# Side-chain choices for a minibinder against an ASCH domain-containing protein

The binder covers a patch of an ASCH domain-containing protein made of beta strands and their neighboring loops, where many acidic side chains surround a few hydrophobic ones. The binder has 75 residues, and its first strand pairs with a target strand through backbone hydrogen bonds.

Target sequence: MAKKTKEAKNELYLVLTKEWFDKILSGEKKEEYRDFTDFYITRLGVIDKEGDLVDTKKYDTIRFQLGYAPEAPKMIVKCEDVIIEHDEDAGDVLTSENCNFVIVLGEILEKINC

Starting binder sequence: RRRRIRLALFEHRGNTFFLRVDAEGNLLFMDQTIGDRNLPVAPPELSPAARAGLDEFLREIRARFAAERAARASR

Modelled complex:
């Protein structure tokens, strides 16, 4: 019987403007925020077969890129968590108006062209 | 003012409940799936068996969150 070893490595890719990229690189910014849109729900959330949001995805790292140039600076940052912020006073149903995602950042693991 | 939440799914005897918990694993809000709808339900509205199951599930969630915090503190 053949042994099967698989190590799950989940990486999130995000492009940033210089201001935010520099703040993460310096350690000033320790969290990254994203709107609660269908696009980010798909990338950051776990949706069951009935279409219900049941969890957030467990990313190992985030690859941040400064702009879109081929040699753009990049950094690989530990992803500590993906959580949701919700204003219960604005309603019980989770919507783009009452929620946002928080990506909790850990240490910088690698820098490329910085 | 927004509050940080985590999501969890609890199933009991074919019934599905969607939970919102705080960072410590304390229950903030719960829906039950009934047909094609998710409707708010409070723990006192559950049968004794379902309440016991929910309480056990939440204890497991709180223990898991505490272990995650301890692991992060040790890195």
């Amino acid at each position: 019987m053949a042994k099967k070893t698989k190590e799950a490595k989940n990486e999130l890719y995000l492009v940033l403007t210089k201001e935010w990229f520099d703040k993460i690189l310096s350690g000033e910014k320790k969290e990254e925020y994203r709107d609660f849109t269908d696009f980010y729900i798909t990338r950051l959330g776990v949706i069951d077969k009935e279409g219900d949001l049941v969890d957030t995805k467990k990313y190992d790292t985030i690859r941040f890129q400064l702009g879109y140039a081929p040699e753009a600076p990049k950094m690989i940052v530990k992803c500590e968590d993906v959580i949701i912020e919700h204003d219960e006073d604005a309603g019980d149903v989770l919507t783009s108006e009452n929620c946002n995602f928080v990506i909790v950042l850990g240490e910088i693991l690698e820098k490329i062209n910085c | 003012r927004r509050r940080r939440i985590r999501l969890a799914l609890f199933e009991h005897r074919g019934n599905t409940f969607f939970l919102r918990v705080d960072a410590e694993g304390n229950l903030l809000f719960m829906d039950q799936t009934i047909g094609d709808r998710n409707l708010p339900v409070a723990p006192p509205e559950l049968s004794p068996a379902a309440r016991a199951g929910l309480d056990e599930f939440l204890r497991e969630i709180r223990a898991r969150f505490a272990a995650e915090r301890a692991a992060r503190a040790s890195r």

All structures and effects on binding described here are computed predictions, not laboratory measurements. Each candidate is made from, and compared with, the parent sequence, meaning the best design so far.

## 1. R3N and R72N

The calculation strongly disfavors R3N with R72N. In the parent sequence, binder R3 pairs its backbone with target H86, and R72, on the binder's helix, forms a salt bridge with target E80. The candidate has no reliably modelled placement, and neither swap can be blamed alone.

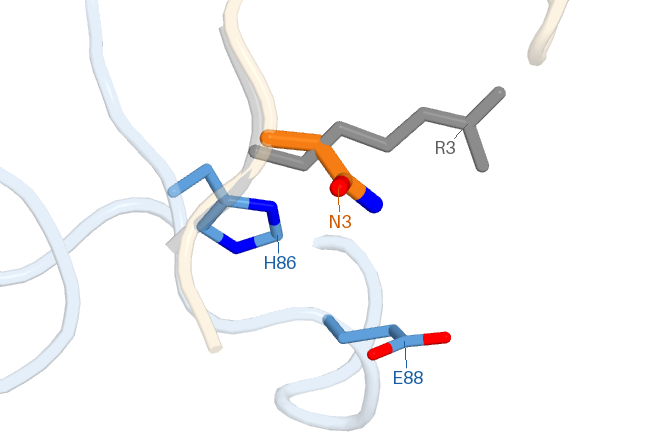
R3N near target H86 and E88, with the old side chain gray, the new one orange and target residues blue. Each close-up shows one of several predicted models, with close polar atoms joined by dashes; some don't hold up in repeat predictions, and the text doesn't count them.

## 2. F18I, F29Y and R72F

Together, F18I, F29Y and R72F leave the prediction about level, so the parent sequence stays. Binder I18 still lies against target D52 and V54, and Y29 against target D92. F72 only grazes target E80, a loss perhaps offset by a new salt bridge from binder R1 to target D87.

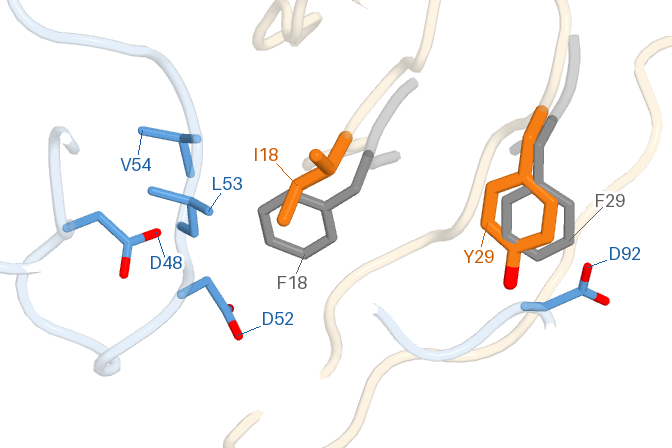
F18I and F29Y with target D48, D52, L53, V54 and D92.

## 3. R2N

The calculation is indifferent to R2N, which is not kept. Binder R2 spreads over target E85 to D87 and E97 to N100, whereas asparagine reaches only E85. Arginine's broad footprint may be dispensable, or a new hydrogen bond from the binder's R1 backbone to target D89 may compensate.

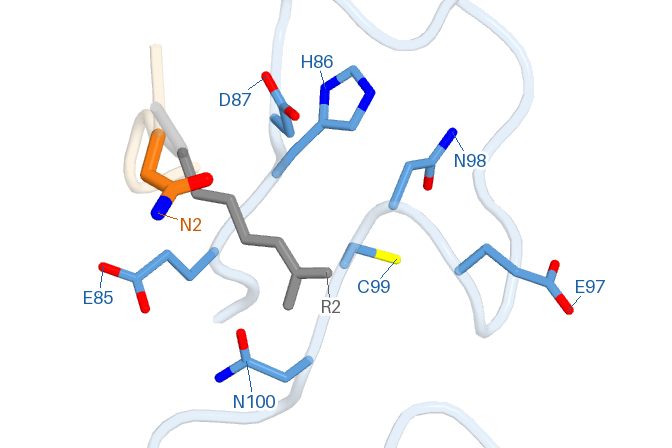
R2N with target E85 to D87 and E97 to N100.

## 4. A8W

A8W is heavily disfavored by the calculation. Binder A8, in the first strand, just brushes target V54, and with tryptophan no dependable complex emerges. The large ring probably lacks room.

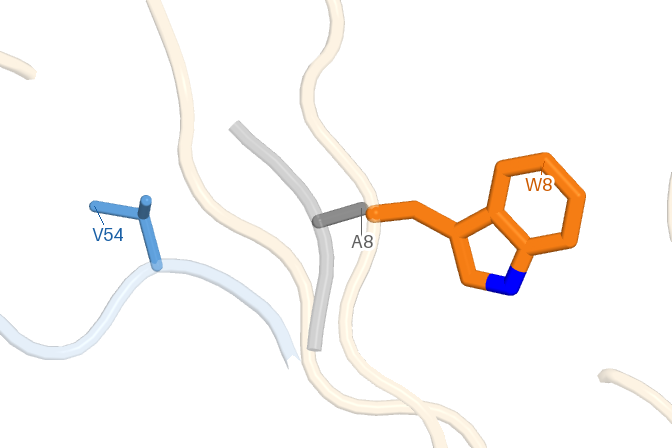
A8W beside target V54.

## 5. R3H

The calculation disfavors R3H. Histidine preserves the backbone bond to target H86 and rests against H86 and E88. Losing a positive charge near acidic E88 may be the cost, and binder D31 also ends up close to the like-charged target D92.

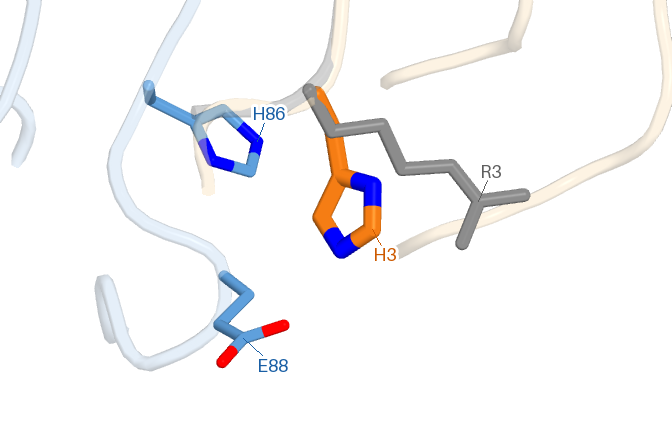
R3H with target H86 and E88.

## 6. T33R

T33R is strongly favored by the calculation and enters the parent sequence. Threonine, on the binder's third strand, has no lasting contact with the target. Arginine forms salt bridges with target D48 and D52 and leans on E50. Its length and positive charge appear well matched to this acidic loop.

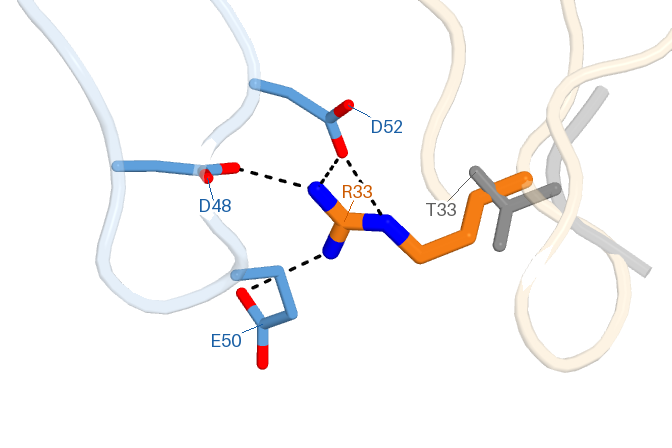
T33R with target D48, E50 and D52.

## 7. L7M

The calculation sharply disfavors L7M. Methionine touches the same target residues as leucine: L53, V54, D55 and I84. Nearby packing loosens, however, between binder L9 and target V54, binder F18 and target D52, and binder R33 and target E50. Leucine's branched shape may seat the strand in a way that hydrophobicity alone cannot.

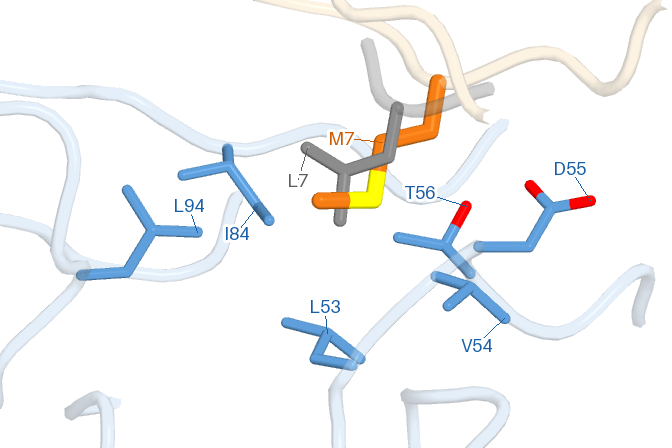
L7M among target L53, V54, D55, I84 and L94.

## 8. F18L and N38H

Paired, F18L and N38H are favored, and both carry forward. Binder L18 keeps target D52 but lets go of V54, while H38 retains asparagine's hydrogen bond to D52 and adds packing against it. Binder A8 also gains a backbone hydrogen bond with target V54. The extended strand pairing may help, but neither swap can take sole credit.

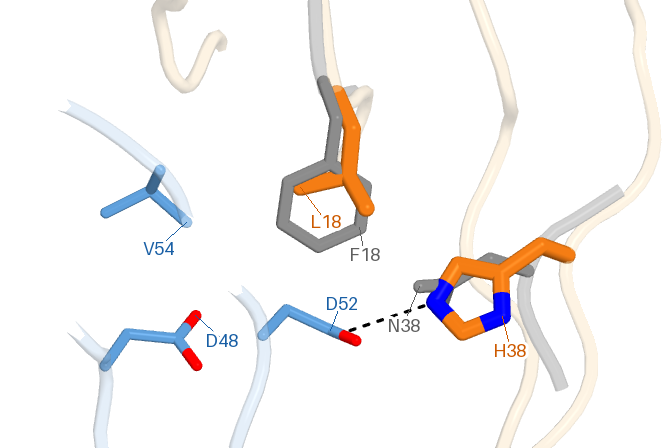
F18L and N38H with target D48, D52 and V54.

## 9. I5V and H38R

I5V with H38R makes no appreciable difference to the calculation, and the parent sequence stands. Like isoleucine, valine is a beta-branched residue suited to strands, and it keeps the backbone bond to target I84 and the packing against I84 and H86. Binder R38 replaces histidine's contacts at target D52 with a salt bridge.

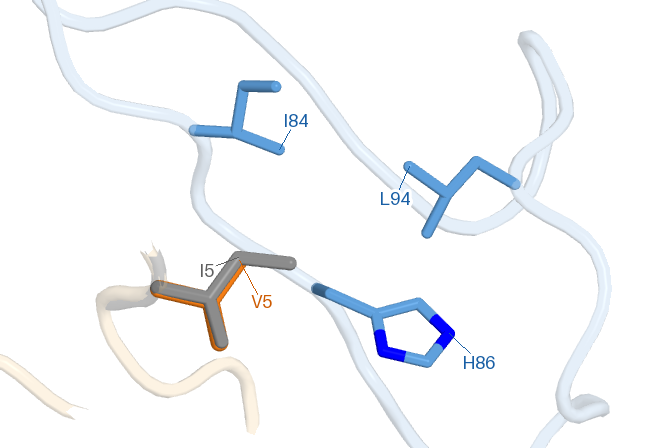
I5V with target I84, H86 and L94.

## 10. L7N

L7N is strongly disfavored. Asparagine still meets target L53 and V54 but loses leucine's contact with I84. A polar amide is costly to remove from water, and these hydrophobic side chains probably offer it little in return.

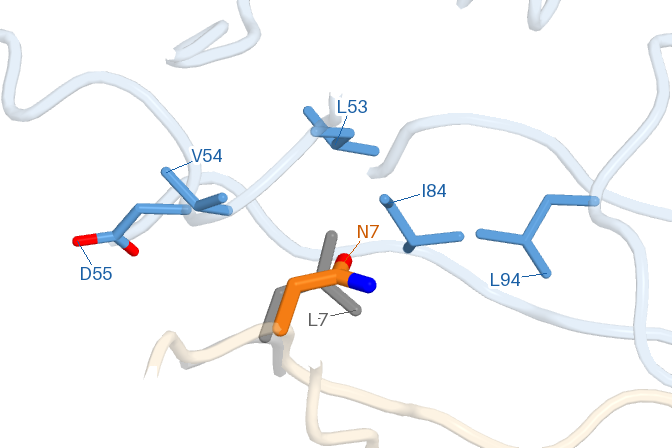
L7N among target L53, V54, D55, I84 and L94.

## 11. R2V and L7R

The calculation heavily disfavors R2V with L7R, finding no trustworthy bound arrangement. The swaps remove the arginine lying along target E85 to D87 and put a charge where leucine meets target L53, V54 and I84. Earlier single swaps make L7R the likelier cause, though it is not tested alone.

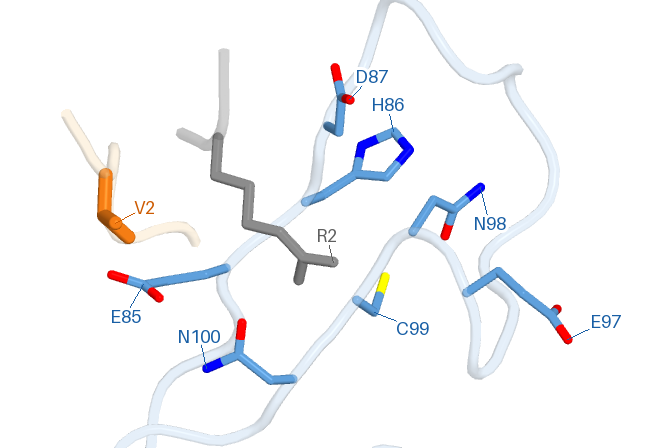
R2V, overlaid on the parent's pose, near target E85 to D87 and E97 to N100.

## 12. L9F

L9F is disfavored by the calculation. Leucine and phenylalanine both sit against target V54 from the binder's first strand, so the contacts do not explain the decline.

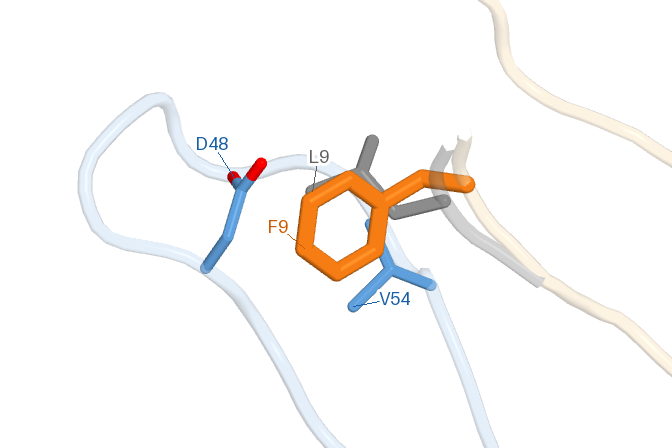
L9F with target D48 and V54.

## 13. A8G and R75M

Combining A8G and R75M is strongly disfavored. Binder G8 loses the backbone bond to target V54, perhaps because glycine makes the strand more flexible. At the binder's tip, M75 gives up the salt bridge to target E80, although it also removes a like charge near target K78. Either swap could be responsible.

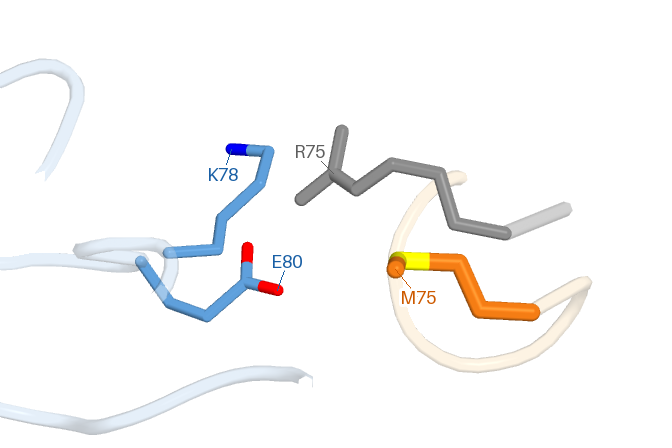
R75M with target K78 and E80.

## 14. R33E and R72K

The calculation disfavors R33E with R72K by a wide margin. Binder E33 puts a negative charge beside target D48 and D52, where arginine makes salt bridges, and binder A8 loses its backbone bond to target V54. Because K72 still touches target E80, the charge reversal is the more plausible cause.

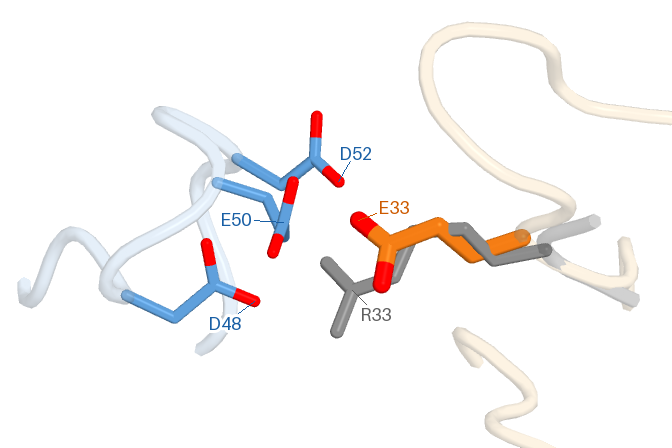
R33E with target D48, E50 and D52.

## 15. R2E, I5N and R33H

R2E, I5N and R33H together are heavily disfavored, and the binder cannot be placed with confidence. Judging from the parent sequence, E2 brings an acid toward target E85 and D87, N5 puts a polar group against target I84, and H33 offers less charge and reach toward target D48 and D52. Their effects cannot be separated.

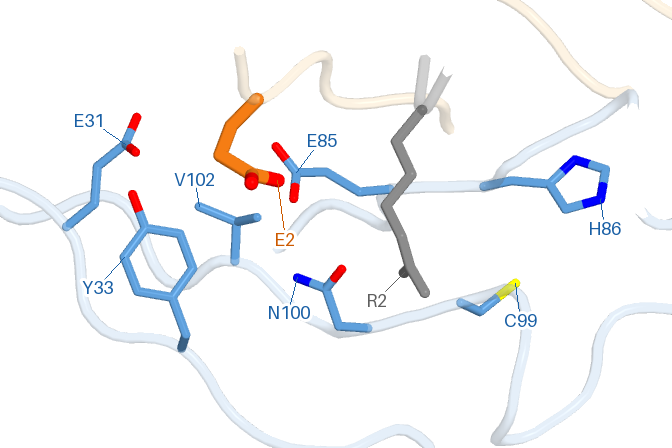
R2E, superimposed on the parent's pose, near target E31, Y33, E85, H86 and N100.

## 16. A8L

The calculation disfavors A8L. Alanine's backbone hydrogen bond to target V54 gives way to a glancing contact. As with tryptophan, extra bulk seems to hinder the strand's approach, though the penalty here is smaller.

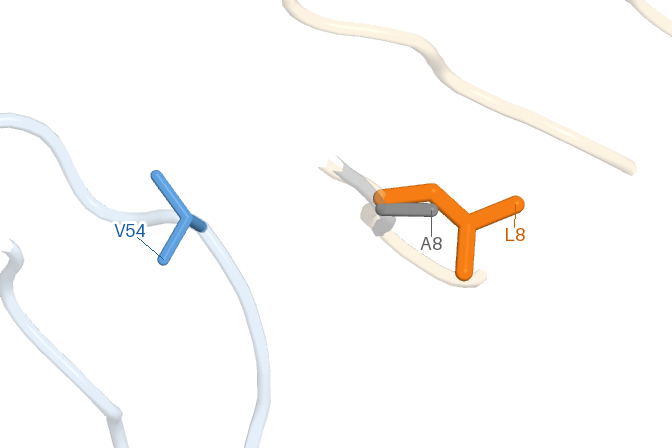
A8L beside target V54.

## 17. R4I

R4I comes out disfavored. Binder R4 forms salt bridges with target E31 and E85 while lying against I83, E85 and V102. Isoleucine keeps only I83. The site appears to suit both parts of arginine, its hydrocarbon stem and its charged tip.

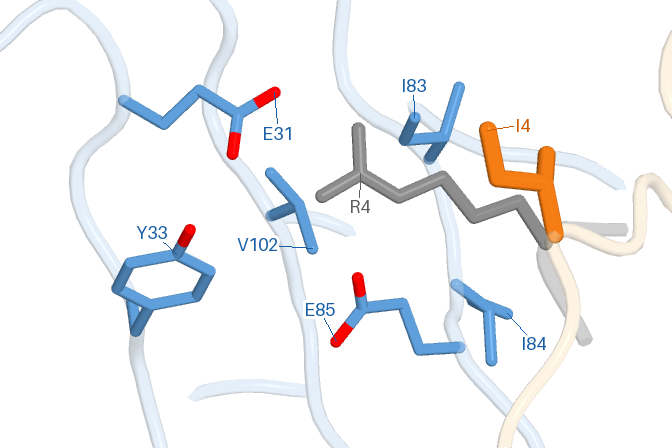
R4I with target E31, I83, E85 and V102.

## 18. R6K, L9K and A23L

The calculation favors R6K, L9K and A23L together, and all are kept. Binder K6 preserves the salt bridge to target D81 and adds a hydrogen bond to the V82 backbone, despite approaching positive target K58. It loses arginine's contact with target I83, which binder L23 now covers from a loop position that previously made no stable contact. Binder K9 stays against target V54 and adds a salt bridge to D48. Any of these changes may contribute.

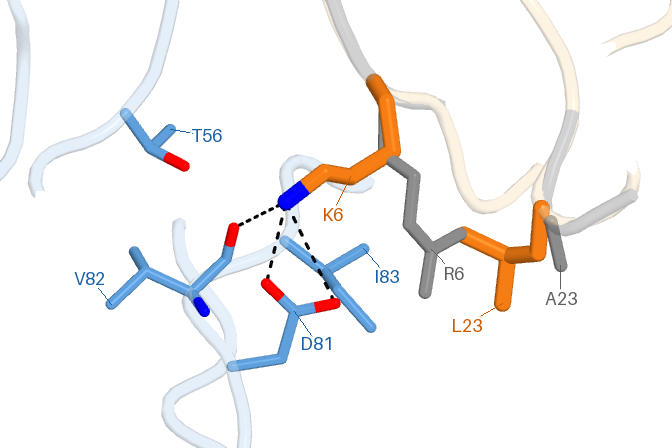
R6K and A23L with target T56, D81, V82 and I83.

## What this target asks of a binder

Candidate 18 is the best design overall, carrying R6K, L9K, F18L, A23L, T33R and N38H. The calculation strongly favors it over the start and models its interface with confidence.

Final binder sequence: RRRRIKLAKFEHRGNTFLLRVDLEGNLLFMDQRIGDRHLPVAPPELSPAARAGLDEFLREIRARFAAERAARASR

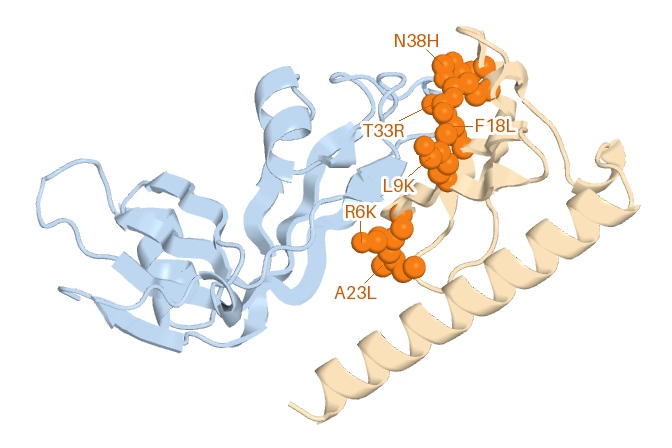
The whole final complex, with the target pale blue, the binder pale orange and side chains that differ from the start as orange spheres.

The predictions favor a first strand whose backbone pairs with target H86, I84 and V54 through binder positions 3, 5 and 8. Along it, they prefer leucine at position 7 for the target's hydrophobic patch, a small alanine at 8, and arginines at 3 and 4 near target glutamates. Position 5 appears to accept isoleucine or valine.

Around that strand, the predictions favor positive side chains that reach the target's acids. The clearest case is binder R33, facing target D48 and D52. Binder K9, L18 and H38 meet the same loop, while K6 and L23 meet target D81 to I83, but their support comes only from grouped swaps. Binder positions 2, 29 and 72 tolerate at least some change.

The calculation argues against methionine or polar residues at binder position 7, bulk at 8, phenylalanine at 9, and loss of positive charge at 3 or 4. Glycine at 8 and an acid at 33 are probably also best avoided, though each appears only alongside another swap.